# Reading a nanobody interface, side chain by side chain

The starting design is a 123-residue nanobody modelled against a bacterial plasmid stabilization system protein. Every structure and binding outcome here comes from computational prediction, not measurement.

Target: MLPVIYTPIAEKYFKKLKDKALKKVFKEAVLNIRKNPAIGQVKTGDLSGLYSLDIYHNHTNYELAYRISKLENGDMVVIIMAGTRENFYKELKRYLFR

Starting binder: EVQLVESGGGLVKPGGSLRLSCAASGFTFSDYFMAWFRQAPGKEREFVSAIAPDGRTNYARSVKGRFTISRDNAKNSLYLQMNSLRAEDTAVYYCAALSYSVRRGYSEAYKYWGQGTLVTVSS

Folding the sequences together gives this model.
């Protein structure tokens, strides 16, 4: 199981999240990414090198974006951003290309 | 308790059709990505088809055009219509569920599994 770190923006999102059931879904998704980071959809273009998962909860579509950081002694999962799908990729590009 | 129960398997001649069903309970079905996998004797479990909560579908190349996945969220049910069946379609077919999308073929990511239903295609 790979180690994981969260960016400040991802950490803030999860700390703010009050829906316990949704928080559990995200936790399970992160655990599965750590077991096999290749499970996500591969992103292209400006977002090349990133992965994402689509999550549905209570009829709302959420996204979880991550990358793999390759280190000398192993790989690490970096959780970049999570949120509702609306405007998600616009916000992700803003964060990455600031 | 989460349950997935497959039915509709059986013996069919090549070129025939079967319709598999999967009855789900114990979770919010309409929020789940649902999938069919199959496993032939001596082979690894392989992806057949998946359907997202919004109805988007995905198929393994070997079944595309012959199999149709569908869901009925009001009945908490998943279906697989199998047409133009071939001997290589012989397998135990499994219903599986996960609350987020994964790349197809990653069966180990699926959280819930049914017991399987046997489909035999033979002369």

Numbering runs sequentially along each chain, not by an antibody scheme, and residues belong to the binder unless marked as the target's.

Two binding loops, CDR1 and CDR2, gather around target Tyr56. The long CDR3 hydrogen bonds to the backbone of target Asp54 and Ile39, and sets Tyr100 between a target helix and strand. Each mutant is built from the best design so far, called the parent, and compared with it.

## CDR3 and the target's helix and strand

Problem: Y100V comes with A109N. Tyr100 lies against target Ala29, Leu53 and Ile55 and hydrogen bonds to target Asn32, which Ala109 grazes. Does this mutant bind more tightly than the parent?

Solution: No; predicted binding is far weaker, with no reliable placement on the target. Valine may be too short to span helix and strand, though A109N could share the blame.

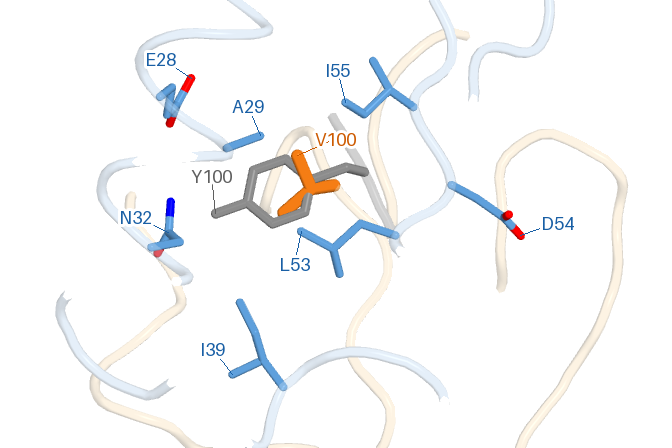
Y100V near target Ala29, Asn32, Leu53 and Ile55, with the old side chain gray, the new one orange and target residues blue. In every panel, a dashed line is a polar contact in that particular model; the text follows the consensus of the predictions, so the two can differ.

Problem: S99D and V102A alter Ser99, which skims target Val25, Ile55 and Tyr56, and Val102, which rests on target Ile39. A colleague expects poorer binding. Do you agree?

Solution: The prediction agrees: binding is much poorer, and the complex is uncertain. Placing a charge beside nonpolar groups while trimming a hydrophobic contact is plausibly costly.

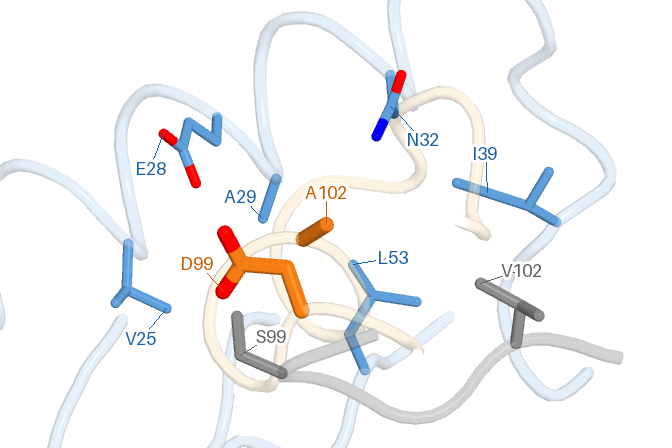
S99D and V102A, overlaid on the parent's pose, near target Val25, Glu28 and Ile39.

Problem: R56K, Y100I and R103H come together. Arg56 brushes target Asp54, Tyr100 spans helix and strand, and Arg103 runs along target Ile39, Gly40 and Gln41. Is the set harmful or helpful?

Solution: Very harmful, by prediction. No dependable arrangement emerges, but isoleucine and histidine may lack the reach of the residues they replace.

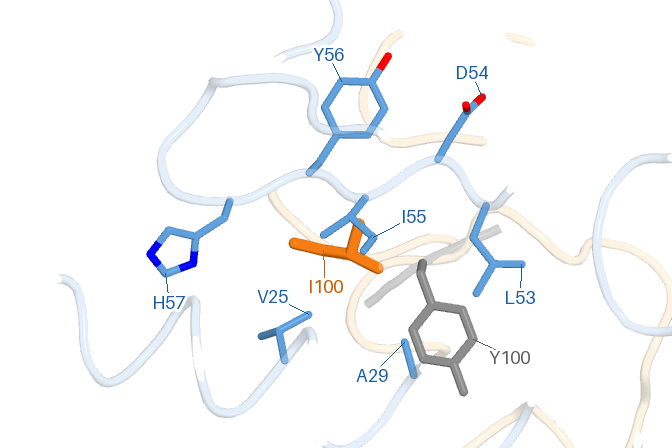
Y100I, overlaid on the parent's pose, near target Ala29, Leu53 and Ile55.

Problem: Asp31 touches target Tyr56 and His57 and bonds to the backbone of target Asn58 and His59. Tyr100 bonds to target Asn32, and Lys111 forms a salt bridge with target Glu28. Would D31G, Y100F and K111E tighten or loosen the grip?

Solution: Loosen it greatly, the model says, leaving the geometry unresolved. Each substitution removes a polar group or reverses a charge, so any could contribute.

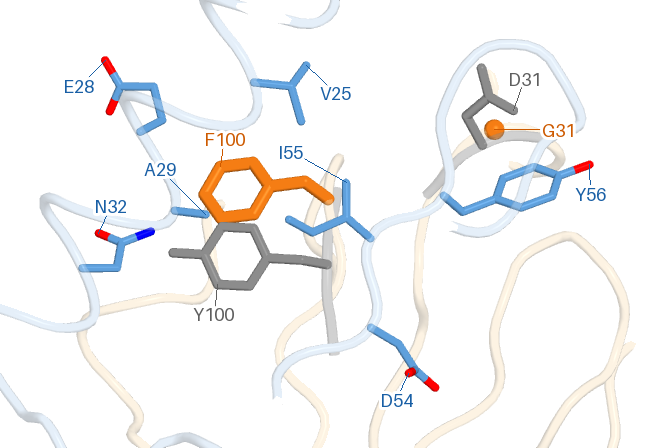
Y100F and D31G, with target Ala29, Asn32, Ile55 and Tyr56.

## Around target Tyr56 and Ile39

Problem: D54N and V102P replace binder Asp54, which hydrogen bonds to target Tyr56, and Val102, beside target Ile39. Is binding tighter than the parent's?

Solution: No; it is computed to be weaker, with no trustworthy contacts to inspect. Proline may restrict CDR3 unfavorably, though its effect cannot be separated from D54N.

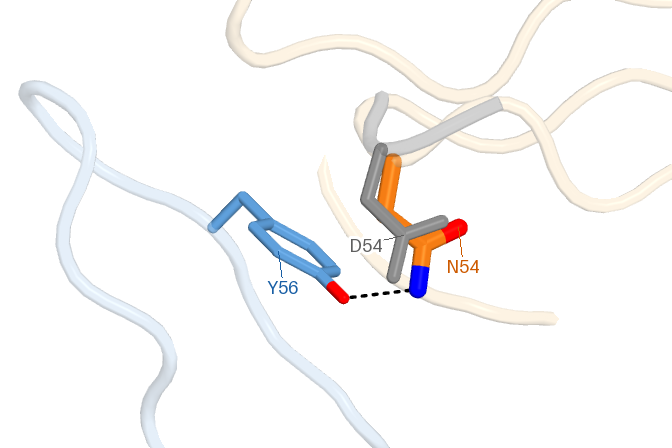
D54N beside target Tyr56.

Problem: S30N, D31M and Y106R affect both ends of the site. Ser30 grazes target His59, Asp31 bonds to that loop's backbone, and Tyr106 covers target Asn36, Ala38 and Ile39. Is a colleague right to suspect weaker binding?

Solution: Yes, predicted binding falls sharply, and the nanobody finds no clear seat. Methionine cannot reproduce aspartate's hydrogen bonds, and arginine may replace an aromatic face poorly.

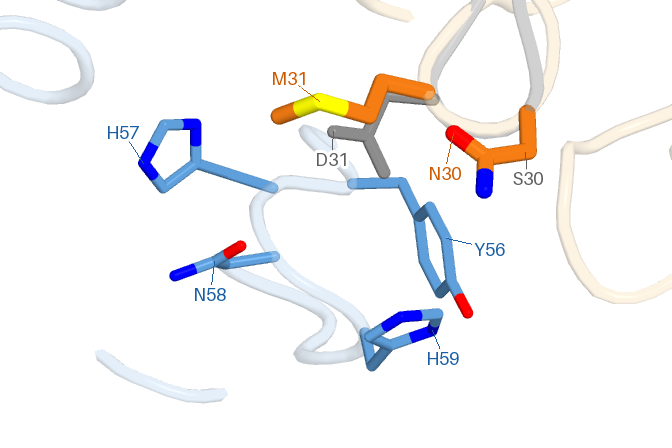
D31M and S30N near target Tyr56, His57, Asn58 and His59.

Problem: S99T, Y100F and V102P fall within one stretch of CDR3, where Ser99 skims target Val25, Tyr100 bonds to target Asn32, and Val102 meets target Ile39. Do they harm or help the complex?

Solution: They harm the modelled complex, and its arrangement is doubtful. The missing tyrosine hydroxyl and the rigid proline are both possible causes.

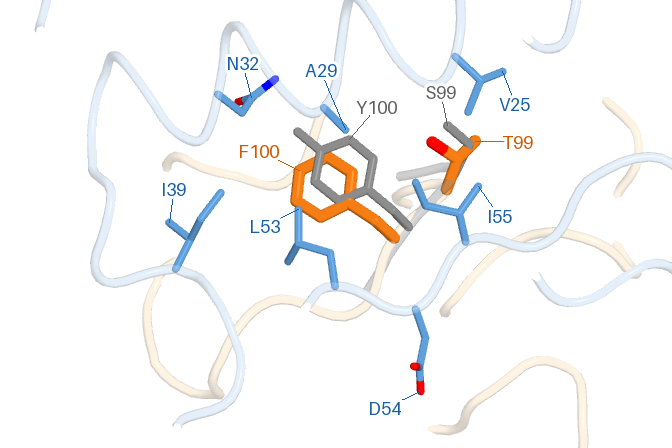
Y100F and S99T near target Val25, Ala29, Asn32 and Ile55.

Problem: Binder Asp54 hydrogen bonds to target Tyr56, while Ser101 holds the backbone of target Asp54 through both backbone and side chain. Would D54Y with S101N tighten or loosen the grip?

Solution: Tighten it, in the prediction, and this mutant becomes the parent. Tyr54 leans on target Tyr56 without the old hydrogen bond, and Phe33 eases away from that ring. Asn101 keeps only the backbone pairing. Aromatic contact may suit target Tyr56 better than a charge does, but neither substitution is tested alone.

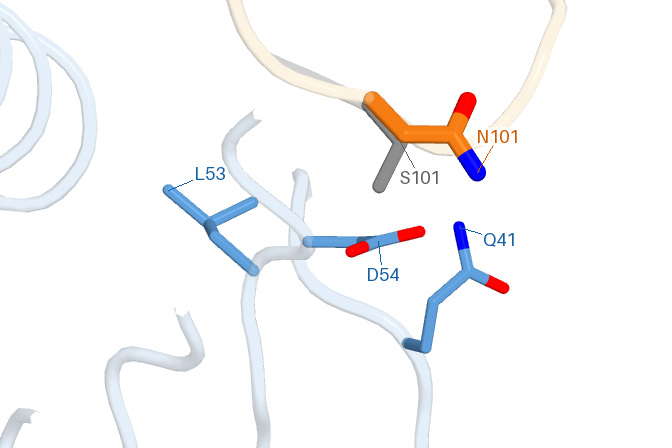
S101N near target Gln41, Leu53 and Asp54.

Problem: D31N, F33Y and N101S are next. Asp31 touches target His57 and bonds to the following loop, Phe33 only skims target Asp54 and Tyr56, and Asn101 pairs with the strand's backbone. Does this mutant bind more tightly?

Solution: Yes, predicted binding is tighter, and all three substitutions carry forward. Asn31 bonds to both the backbone and side chain of target Asn58, giving up target His59. Tyr33 settles against target Tyr56, and Ser101 regains its side-chain bond. Ser99 trades a backbone bond with target Tyr56 for contact with target Val25. A closer CDR1 fit may explain the gain.

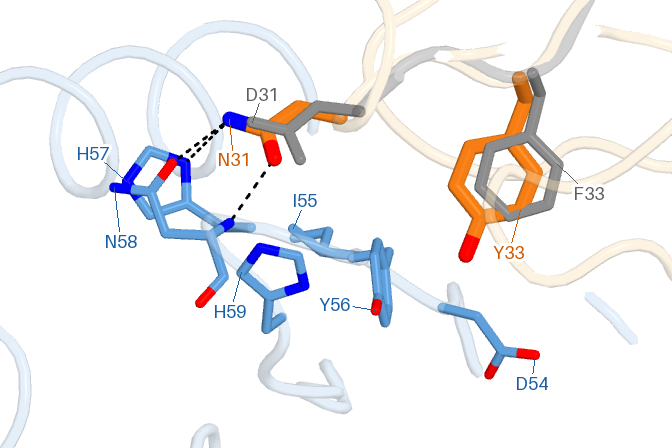
D31N and F33Y near target Tyr56, His57 and Asn58.

Problem: Y54D and S99T replace Tyr54, against target Tyr56, and Ser99, against target Val25. A colleague thinks this mutant binds more poorly. What is your view?

Solution: The model backs the colleague, by a wide margin. Both new residues keep those partners, but Arg56 now approaches the likewise positive target Arg85. That repulsion and the lost aromatic surface are plausible costs.

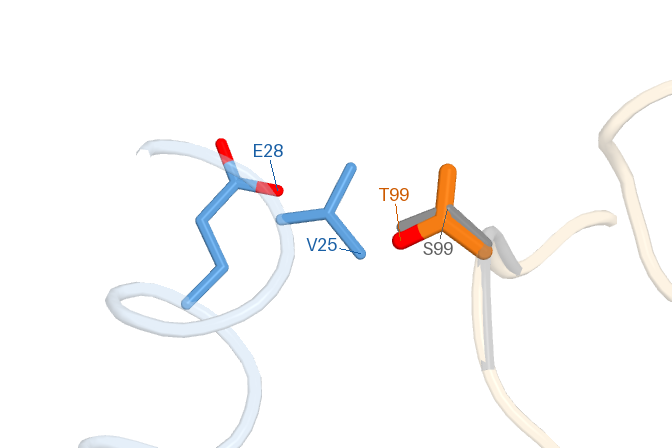
S99T near target Val25 and Glu28.

Problem: Asn31 bonds to target Asn58, Ser99 meets target Val25, and Tyr106 covers target Ala38 and Ile39. Are N31D, S99N and Y106N together harmful or helpful?

Solution: Harmful, as computed. Asp31 loses the bond to the side chain of target Asn58, while Asn99 still meets target Val25. Asn106 keeps target Ile39 and bonds to target Asn36 but leaves target Ala38. The new bond apparently does not repay the losses.

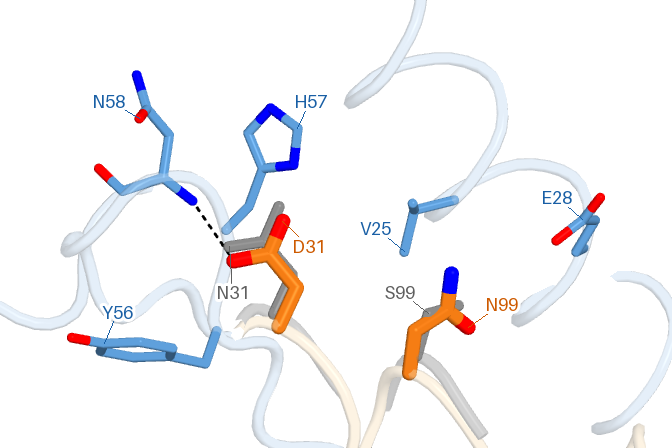
N31D and S99N, with target Val25, His57 and Asn58.

## Along the target's strand and neighboring loop

Problem: Tyr33 rests on target Tyr56, Ser99 on target Val25, and Tyr100 on target Ala29, Asn32, Leu53 and Ile55. Would Y33F, S99P and Y100H tighten or loosen the hold?

Solution: The predicted hold is far looser, with no well-defined complex. Proline removes a backbone hydrogen bond donor, and histidine is smaller and more polar than tyrosine; either might unsettle CDR3.

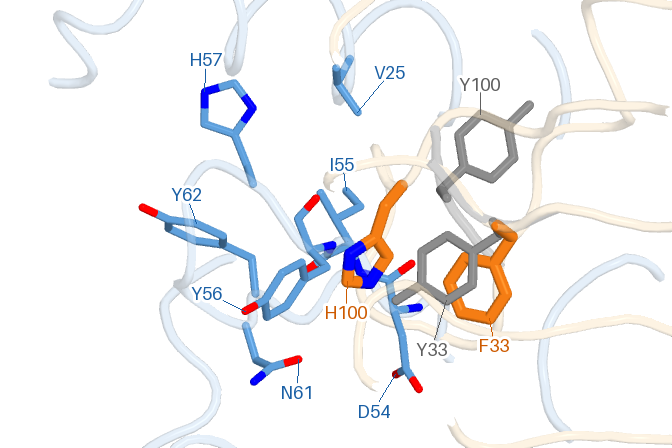
Y100H and Y33F, overlaid on the parent's pose, near target Val25, Ile55 and Tyr56.

Problem: N31V and R103L put nonpolar side chains where Asn31 bonds to target Asn58 and Arg103 follows target Ile39, Gly40 and Gln41. Does the mutant bind more tightly than its parent?

Solution: No; modelled binding is much weaker. Leu103 keeps arginine's contacts, including the backbone bond to target Ile39, but Val31 touches target Tyr56 and abandons target His57 and Asn58. Ser101 also loses its side-chain bond. These losses seem to outweigh a new salt bridge between Arg56 and target Asp54.

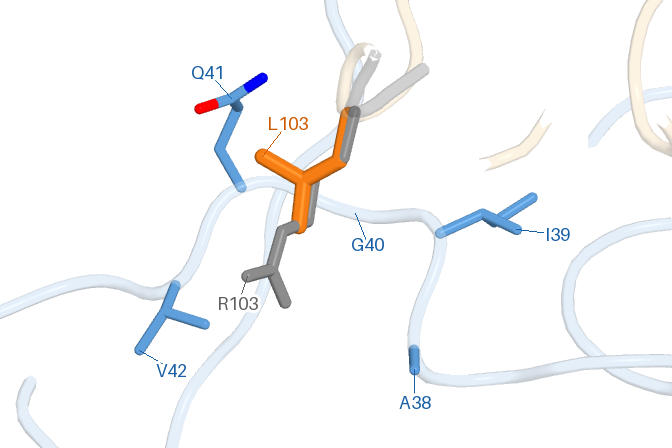
R103L along target Ile39, Gly40 and Gln41.

Problem: L98A, S99T and S101N change Leu98, which has no lasting target contact, Ser99, beside target Val25, and Ser101, bonded to the backbone of target Asp54. Is it true, as a colleague thinks, that binding suffers?

Solution: No, predicted binding is far stronger, and this mutant becomes the parent. Thr99 stays against target Val25. Asn101 keeps serine's bonds and adds hydrogen bonds with the side chains of target Asp54 and Gln41. Tyr33 gains target Ile55, and Arg103 bonds to the backbone of target Ala38. Tyr100 takes over from Val102 against target Ile39, easing off target Ile55 and Asn32 while keeping its hydrogen bond.

Asn101 made no such network earlier, so the surrounding substitutions may help reseat the loop.

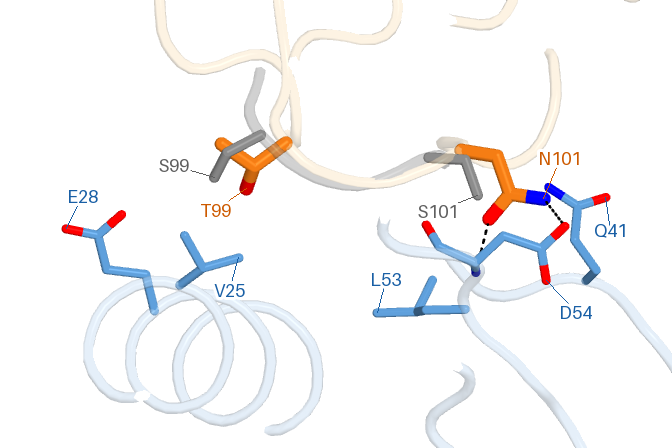
S101N and S99T, with target Val25, Gln41 and Asp54.

Problem: Asn31 bonds to target Asn58, Tyr100 lies against target Ala29, Ile39 and Leu53, and Asn101 links target Gln41 and Asp54. Do N31R, Y100S and N101H harm or help?

Solution: They do severe harm in the prediction, and no convincing placement remains. Serine probably leaves the nonpolar patch uncovered, while the larger residues may not match either asparagine's bonding geometry.

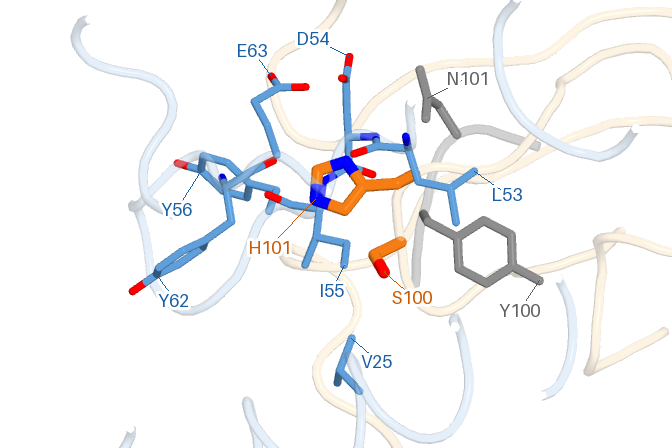
N101H and Y100S, overlaid on the parent's pose, near target Leu53, Asp54 and Ile55.

## The flanks of the site

Problem: Pro53 sits against target Tyr56, and Ala109 against target Ile39. Would P53L and A109V tighten or loosen the grip?

Solution: Loosen it considerably, according to the model, which cannot place the mutant securely. These spots may lack room for extra bulk, or CDR2 may depend on proline for its shape.

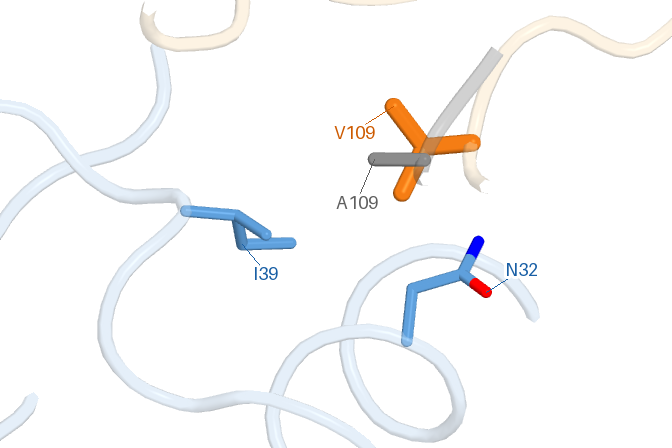
A109V near target Asn32 and Ile39.

Problem: Y33S, Y100R and E108D replace Tyr33, along target Asp54, Ile55 and Tyr56; Tyr100, on its nonpolar patch; and Glu108, bonded to target Asn36. Is binding tighter?

Solution: No; it is predicted to be far weaker, and the new contacts are unknown. Losing two rings and bringing a charge to a hydrophobic surface are likely costs, and aspartate may fall short of target Asn36.

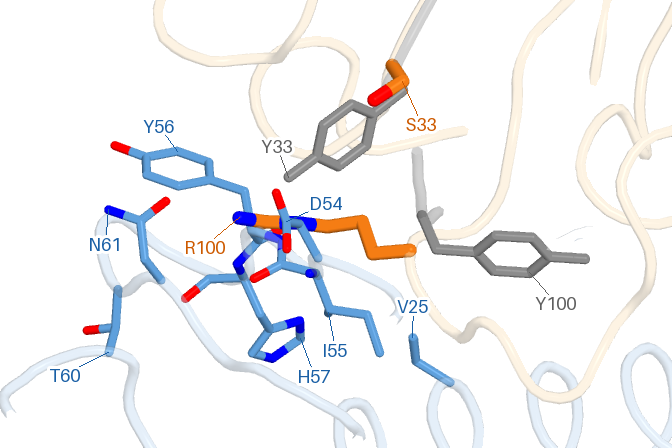
Y100R and Y33S, overlaid on the parent's pose, near target Asp54, Ile55 and Tyr56.

Problem: Tyr54 leans on target Tyr56, Val102 grazes target Ile39 and Gln41, and Arg103 bonds to the backbone of target Ala38 and Ile39. A colleague expects Y54W, V102D and R103F to weaken binding. Would you?

Solution: The colleague's guess holds: computed binding is much weaker, with no settled orientation. Phenylalanine cannot supply arginine's side-chain hydrogen bond, though tryptophan's bulk or aspartate's charge could matter as much.

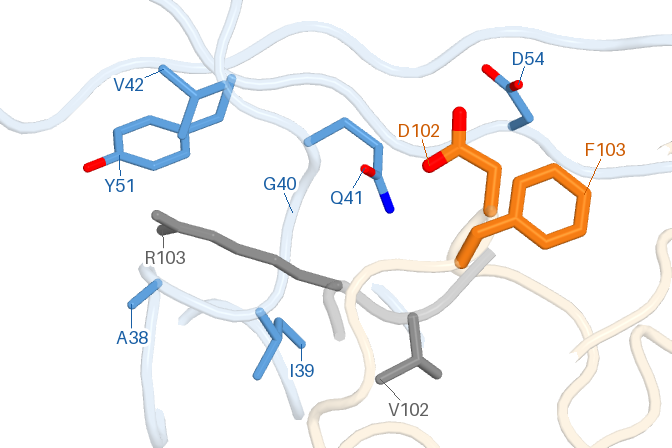
R103F and V102D, overlaid on the parent's pose, near target Ala38, Ile39 and Gln41.

## What this target wants from a binder

The best design overall is the mutant that introduces L98A, S99T and S101N, and it inherits D31N, F33Y and D54Y. It is predicted to bind far better than the start, with a confidently modelled interface.

Final binder: EVQLVESGGGLVKPGGSLRLSCAASGFTFSNYYMAWFRQAPGKEREFVSAIAPYGRTNYARSVKGRFTISRDNAKNSLYLQMNSLRAEDTAVYYCAAATYNVRRGYSEAYKYWGQGTLVTVSS

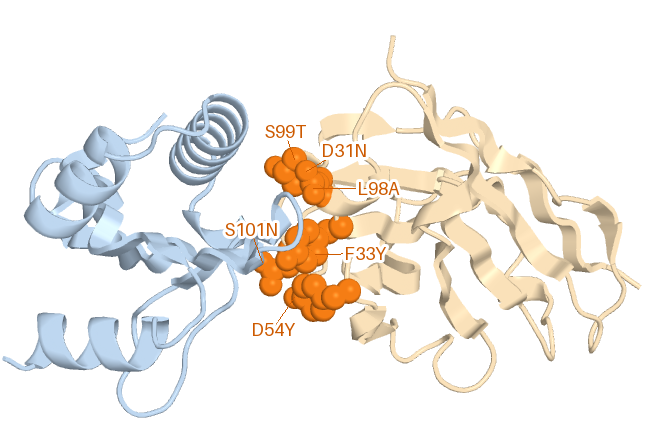
The final complex, with the target pale blue, the binder pale orange and side chains that differ from the start as orange spheres.

The predictions favor a CDR3 that pairs with the target's backbone and covers its nonpolar surface. Tyr100 offers a ring to target Ala29, Ile39 and Leu53 and a hydrogen bond to target Asn32; every mutant replacing it fares worse, even with phenylalanine. Position 101 suits a compact polar residue, at its best as asparagine alongside Ala98 and Thr99. Arg103, Tyr106 and Ala109 surround target Ile39, while Glu108 and Lys111 supply polar partners for target Asn36 and Glu28.

Around target Tyr56, the models prefer rings: Tyr33, Pro53 and Tyr54. Next door, position 31 favors a short hydrogen-bonding side chain that reaches target Asn58.

The predictions discourage stripping away these rings, adding charge beside nonpolar patches, and putting proline at 99 or 102. Because substitutions always arrive in groups, these preferences are inferences, and context matters: S99T appears in both losing mutants and the best design.